# A nanobody against a Pedobacter DUF3892 protein

The target was a DUF3892 domain-containing protein from Pedobacter, possibly a single domain of it. Its binding site joined a helix to neighbouring strands and loops, and offered both aromatic and polar side chains.

Target sequence: MAFEVQIMCVNKTTKPDPHKRISSIGGEHKGKKWHISVETAIRGIEAGHWEFYTLVNDQKRYVEIAVSTQGNKYLATSDSADTLDLIGLENCTVHD

Starting nanobody: EVQLVESGGGLVQAGGSLRLSCVASGITSRDFNMAWYRQPPGNERDWVATIIDILTGYADSVKGRFTVSRDNAKNTLYLQMNSLEPEDTATYYCWDLDRNIWGQGTLVTVSS

Computed backbone of the complex, before any changes:
Amino acid sequence: MAFEVQIMCVNKTTKPDPHKRISSIGGEHKGKKWHISVETAIRGIEAGHWEFYTLVNDQKRYVEIAVSTQGNKYLATSDSADTLDLIGLENCTVHD
Amino acid sequence: EVQLVESGGGLVQAGGSLRLSCVASGITSRDFNMAWYRQPPGNERDWVATIIDILTGYADSVKGRFTVSRDNAKNTLYLQMNSLEPEDTATYYCWDLDRNIWGQGTLVTVSS
Repeated sequence: MAFEVQIMCVNKTTKPDPHKRISSIGGEHKGKKWHISVETAIRGIEAGHWEFYTLVNDQKRYVEIAVSTQGNKYLATSDSADTLDLIGLENCTVHD
Repeated sequence: EVQLVESGGGLVQAGGSLRLSCVASGITSRDFNMAWYRQPPGNERDWVATIIDILTGYADSVKGRFTVSRDNAKNTLYLQMNSLEPEDTATYYCWDLDRNIWGQGTLVTVSS
């Protein structure tokens, strides 16, 4: 069974396409920071290993894999919010 | 080129323990996001355990009995298997989630 993992931060690219804007995701678990690429995150979600969410107004917004019109996979929280809940997160800091 | 080599498989009696290793050659990054899968004879590959950075997850069938861990200095992923049962018999594979590559597998046979 996959565990739920909170995304607390993202790193962003300079690419103009918002569906390619997020390069990596991260957070904190048991006082230690974690950080993985979006590609690795997508691979784990597709394999059923992990379920990601973010908090918006203290409510979980679960992450789904969406496909852009160009066929690129990306992370979204819903059809309407698309990438906005993730893009709004703070930048990830380097592991201590 | 990155390659994964599993080892540590063998024949063990039910109730026994075994530790599998997966050595990743050609990796110099601290990123070491890996999974264990197993393929019972005549069946599909089933997920066993995953380690993503510091996070671990397990299939319900192995929770409490199996532990995934890693040694970044040796680029090695481990699977500690305790309280083994005959249904744990399978070829065990490691999977590098970052690079989408698989090892060749190591056979575990649990006898009653």

Residues are numbered sequentially along each chain, not by an antibody scheme. All structures and binding outcomes here were computed, and none was measured. Every change was made in the binder, on the best design so far.

## CDR2 and the target strands

The first trial combined D53T, T56E and L97M. D53 lay against target W34 and hydrogen-bonded to the backbone of target H35, T56 grazed target F3, and the backbone of L97 bonded to target R43. Predicted binding came out level with the starting design, which was retained. M97 added packing on target H49 and W50, but T53 lacked the H35 bond and some packing elsewhere disappeared, so gains and losses may have cancelled.

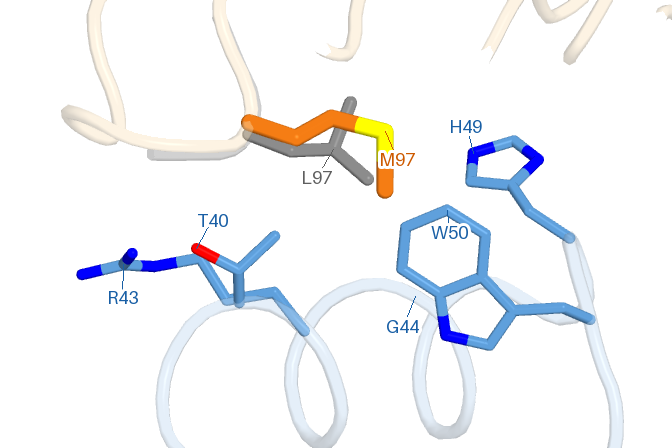
L97M near target R43, H49 and W50, with the old side chain gray, the new one orange and target residues blue. Here and below, any dashes link polar atoms that lie close in one sampled model; the text counts only contacts that most of the models share.

The next trial changed the same aspartate alone, as D53S. The predicted outlook for binding was positive, and the change was carried forward. Serine kept both the packing on target W34 and the bond to target H35. The contacts therefore did not explain the gain, though a neutral hydroxyl may cost less to bury than a carboxylate.

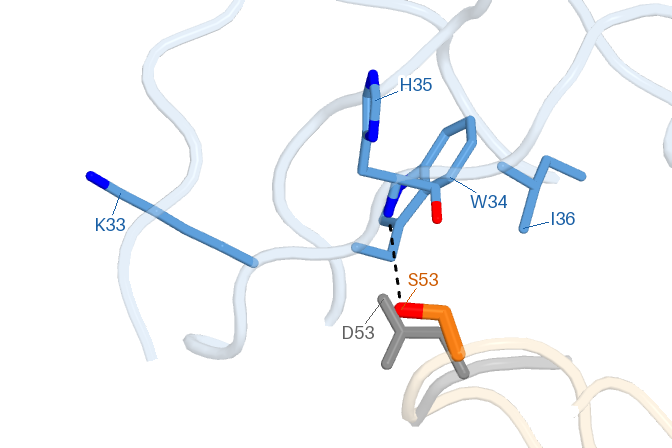
D53S beside target W34 and H35.

## CDR3 and the target helix

N33T, W95Y and R99A were tried together. N33 rested on target T40, W95 lay against target R43, A47 and H49, and R99 brushed R43. The predicted strength of binding shrank sharply. No reliable pose emerged; losing the broad tryptophan ring was a plausible cause, but the changes could not be separated.

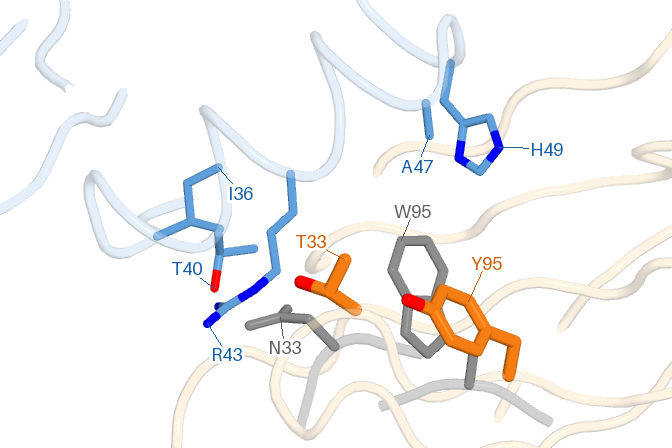
W95Y and N33T near target T40, R43, A47 and H49.

N100W replaced an asparagine that packed against target R43. Predicted affinity fell far below that of the best design so far. The variant could not be placed with confidence, suggesting that the bulky ring did not fit here.

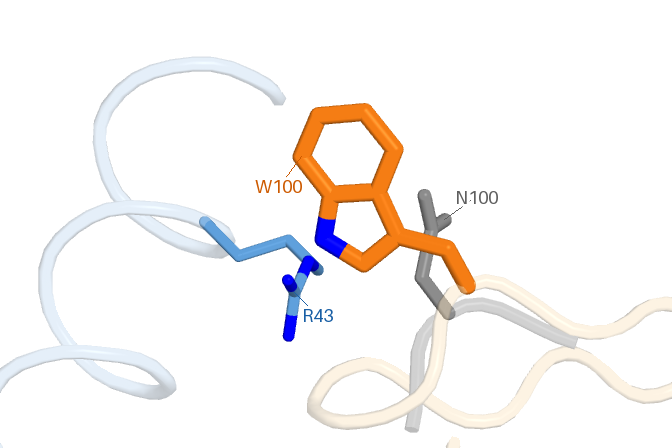
N100W beside target R43, with the variant laid onto the earlier design's pose.

Another trial joined I52L, L97P and D98G. I52 touched target I36 and W50, L97 touched W50, D98 hydrogen-bonded to target T40, and the backbones of both L97 and D98 bonded to target R43. These changes were expected to make binding weaker. L52 kept the same partners and the backbone bonds survived, but P97 no longer reached W50 and G98 lost the T40 bond. Proline and glycine may also have altered the shape of CDR3.

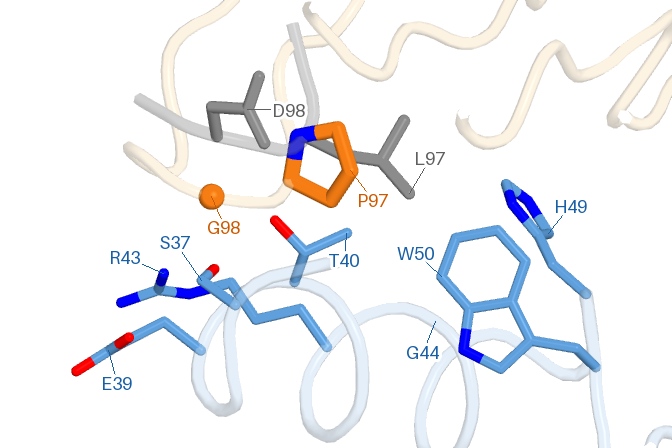
L97P and D98G near target T40, R43 and W50.

## The aromatic face of the target

F32Y, N33H and I52F came next. F32 had no steady contact, N33 touched target T40, and I52 touched target I36 and W50. The prediction was a gain over the best design so far, and all three changes were kept. Binder F52 spread across target F3, V5, W34, I36, W50 and F52, while H33 settled on I36 and W50 and Y32 still had no steady partner. Binder L97 also gained target H49, although S53 left W34 and D98 lost its backbone bond to R43. Fuller burial of the hydrophobic face probably helped, but this trial could not credit any single change.

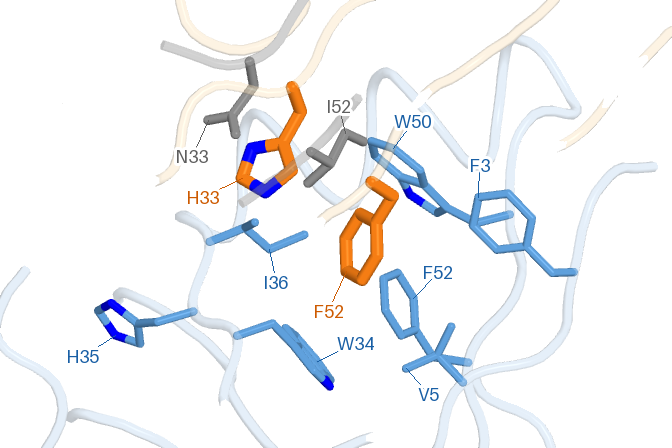
I52F and N33H among target F3, V5, W34, I36, W50 and F52.

## Polar residues beside the helix

D98S replaced the aspartate that hydrogen-bonded to target T40. The computed outlook was neutral, and the change was not adopted. Serine made only glancing contact with target T40 and R43, so the hydrogen bond apparently contributed little.

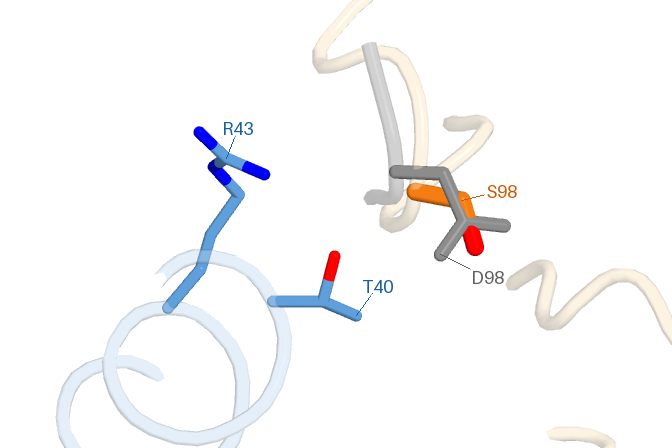
D98S near target T40 and R43.

N100Q lengthened the amide resting on target R43 by one methylene. Modelled binding strength dropped steeply. Glutamine still touched R43, but contacts shifted elsewhere: binder W95 lost R43, H33 traded target W50 for T40, and binder F52 lost target V5, among other rearrangements. Taken with N100W, this suggested little tolerance for a larger side chain, although the contacts alone did not account for so large a loss.

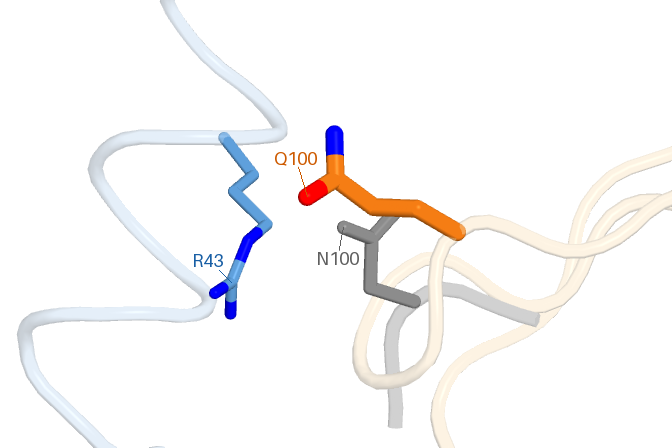
N100Q beside target R43.

## The hydrophobic centre and its rim

F52H, W95L and L97I were then combined. Binder F52 covered the target's aromatic face, W95 lay on target R43, A47 and H49, and L97 bonded to R43 while touching H49 and W50. Predicted affinity was greatly diminished. No dependable pose was found, perhaps because a polar ring at the centre and a smaller residue against the helix weakened both regions at once.

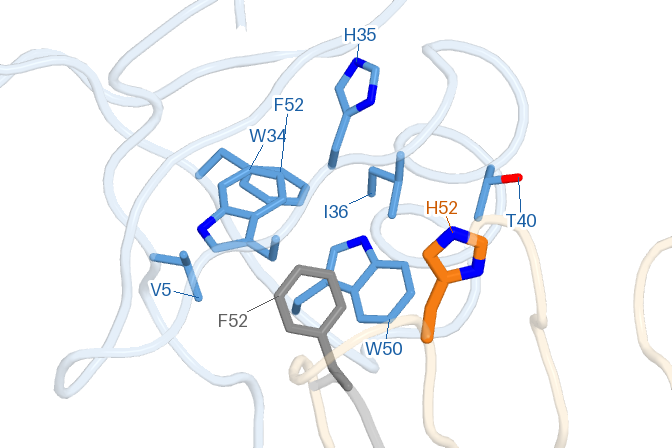
F52H near target V5, W34, I36, W50 and F52.

S29F, R30E and L55I formed the following trial. Neither S29 nor R30 had a steady contact, while L55 touched target F3 and H29. The set was predicted to make binding tighter, and it was carried forward. I55 reached target V5 as well as F3 and H29, whereas binder F29 and E30 still had no lasting partners. Isoleucine's branching may have suited this rim, but indirect effects of the CDR1 changes on loop shape or charge were also possible.

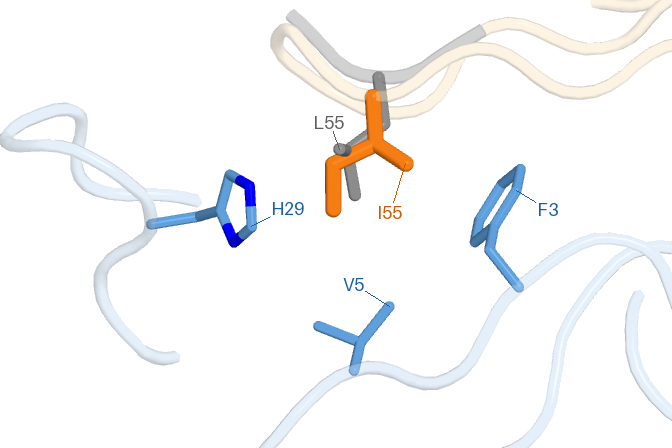
L55I beside target F3, V5 and H29.

F52V, on its own, replaced the binder ring lying across target F3, V5, W34, I36, W50 and F52. The predicted result was a large loss relative to the best design so far. Valine reached only W50; binder H33 lost W50, and binder T50 lost both F3 and W50. The ring seemed both to fill the centre and to seat its neighbours.

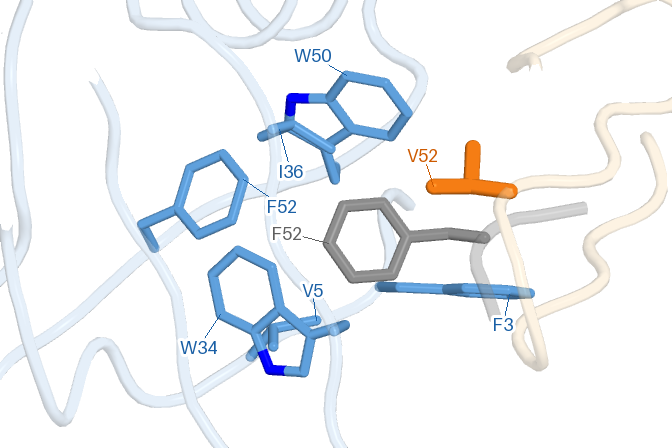
F52V facing target F3, V5, W34, I36, W50 and F52.

F52G removed that same side chain entirely. The predicted outlook was strongly negative. Glycine made no steady contact, and binder I54 moved onto target V5, W34 and I36 while H33 and T50 lost packing. A neighbouring aliphatic residue apparently could not stand in for the ring.

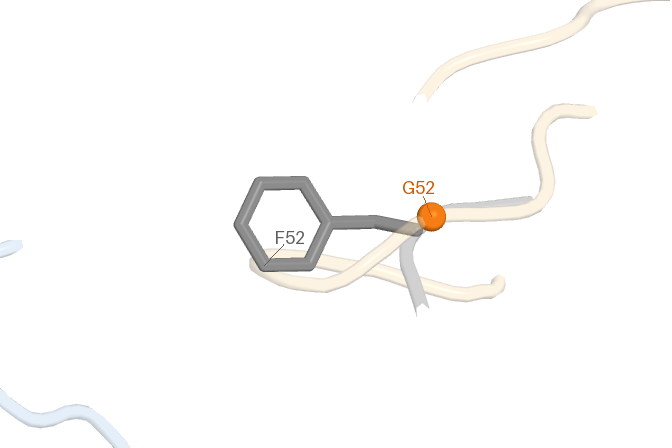
F52G, with the old binder laid onto the new pose and no target residue close enough to draw.

I55Y, G57L and D98Y were tested as a group. I55 sat on target F3, V5 and H29, G57 skimmed target A2 and F3, and D98 bonded to target T40. Computed binding strength declined greatly. The model found no convincing placement; every change added bulk, so crowding was a possible cause.

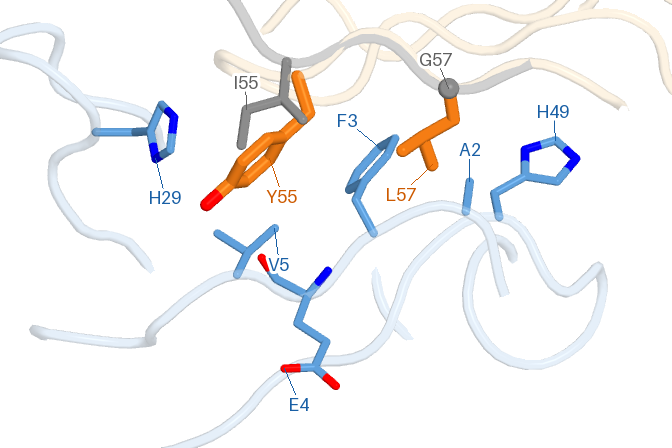
I55Y and G57L near target A2, F3, V5 and H29, with the variant laid onto the earlier design's pose.

H33S, F52L and I55L followed. H33 by then touched target I36, T40 and W50, binder F52 spanned the aromatic face, and I55 met target F3, V5 and H29. Predicted affinity was lower than that of the best design so far. S33 kept only W50, and L52 lost target I36 and F52, while L55 kept its predecessor's partners. Thinner central packing probably outweighed a new bond from binder S53 to the backbone of target K33.

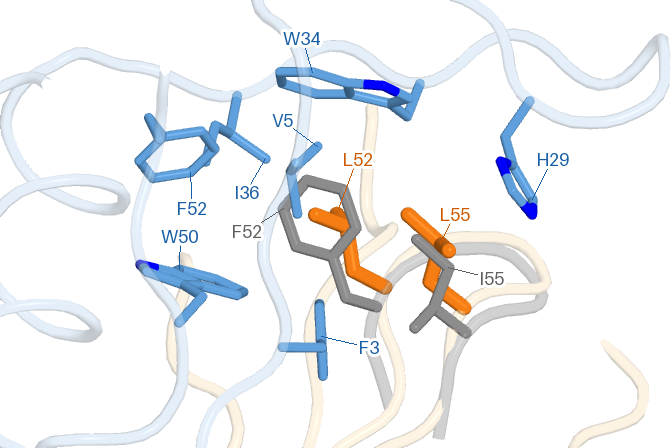
F52L and I55L near target F3, V5, H29, I36 and W50.

## Around target H49 and W50

D31W, H33M and L97N made up another trial. D31 formed a salt bridge with target K32, H33 touched target I36, T40 and W50, and L97 bonded to target R43 and rested on H49 and W50. These changes were expected to make binding much weaker. The pose became uncertain. Losing the charge pair, replacing the histidine ring or putting an amide against W50 could each have contributed.

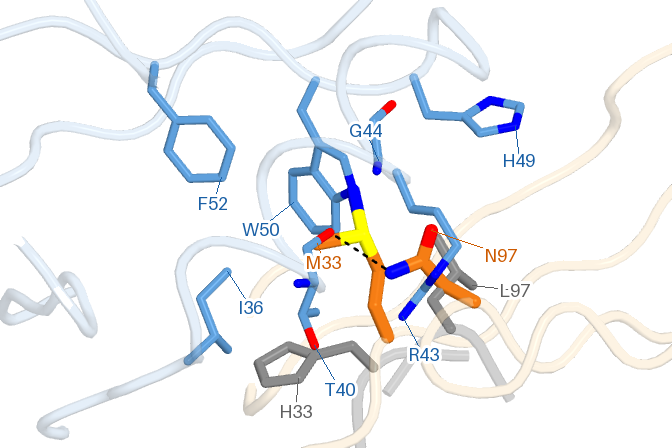
L97N and H33M near target I36, T40, R43, H49 and W50.

L97P was next tried alone, at the leucine that bridged target R43, H49 and W50. The prediction was a severe loss of binding. This time no trustworthy pose emerged, unlike in the earlier combination on a different background. Both results fitted the idea that proline constrained CDR3 and could not supply leucine's packing.

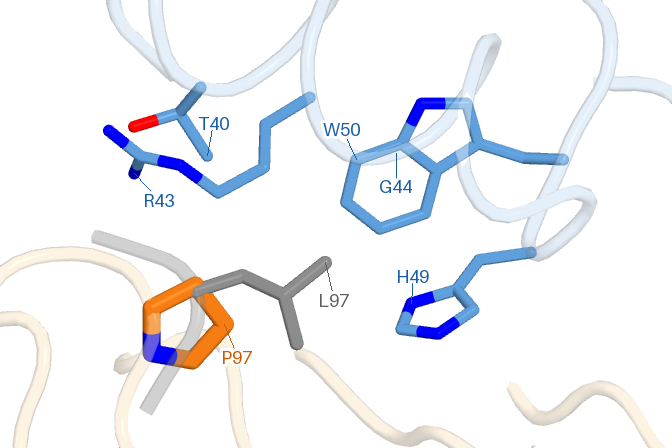
L97P near target R43, H49 and W50.

G57M added a side chain where glycine had lightly touched target A2 and F3. The modelled outlook was negative. Methionine packed against F3, but binder T50 lost that residue and binder H33 lost target W50. The new contact seemed to come at the expense of existing ones.

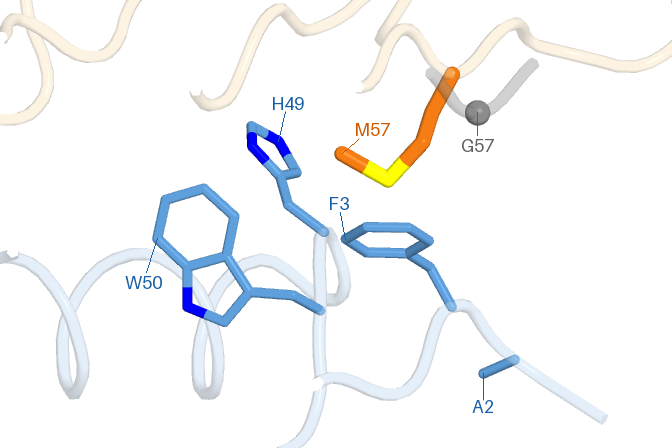
G57M near target A2, F3, H49 and W50.

## What the predictions favor

The best design overall carried S29F, R30E, F32Y, N33H, I52F, D53S and L55I. It had a confidently modelled interface and was predicted to bind far better than the start.

Final nanobody: EVQLVESGGGLVQAGGSLRLSCVASGITFEDYHMAWYRQPPGNERDWVATIFSIITGYADSVKGRFTVSRDNAKNTLYLQMNSLEPEDTATYYCWDLDRNIWGQGTLVTVSS

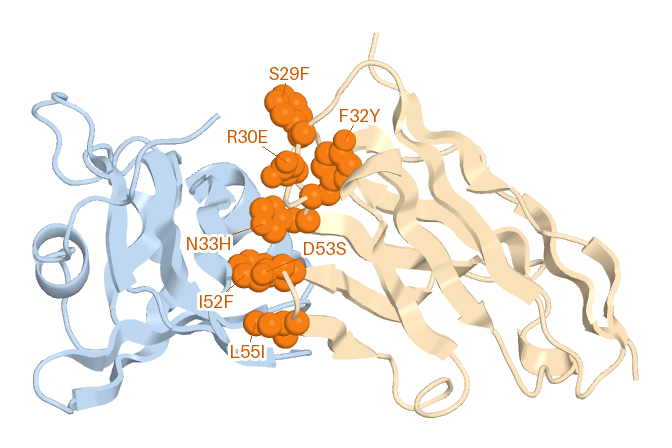
The whole final complex, with the target pale blue, the binder pale orange and side chains that differ from the start as orange spheres.

The predictions favored a large hydrophobic side chain at binder position 52, with phenylalanine covering the target's aromatic face. Around it they favored histidine at 33, aliphatic packing at 55 and W95 against the helix, although those positions were changed only in combinations. Binder L97 linked the helix to target W50. Binder Y37 and T50, never varied, hydrogen-bonded to target H49, and binder D31 paired with target K32.

Serine was preferred to aspartate at binder position 53 and asparagine to larger residues at 100, while 98 accepted aspartate or serine. The predictions argued against small side chains at 52, proline at 97, and added bulk at 57 or 100.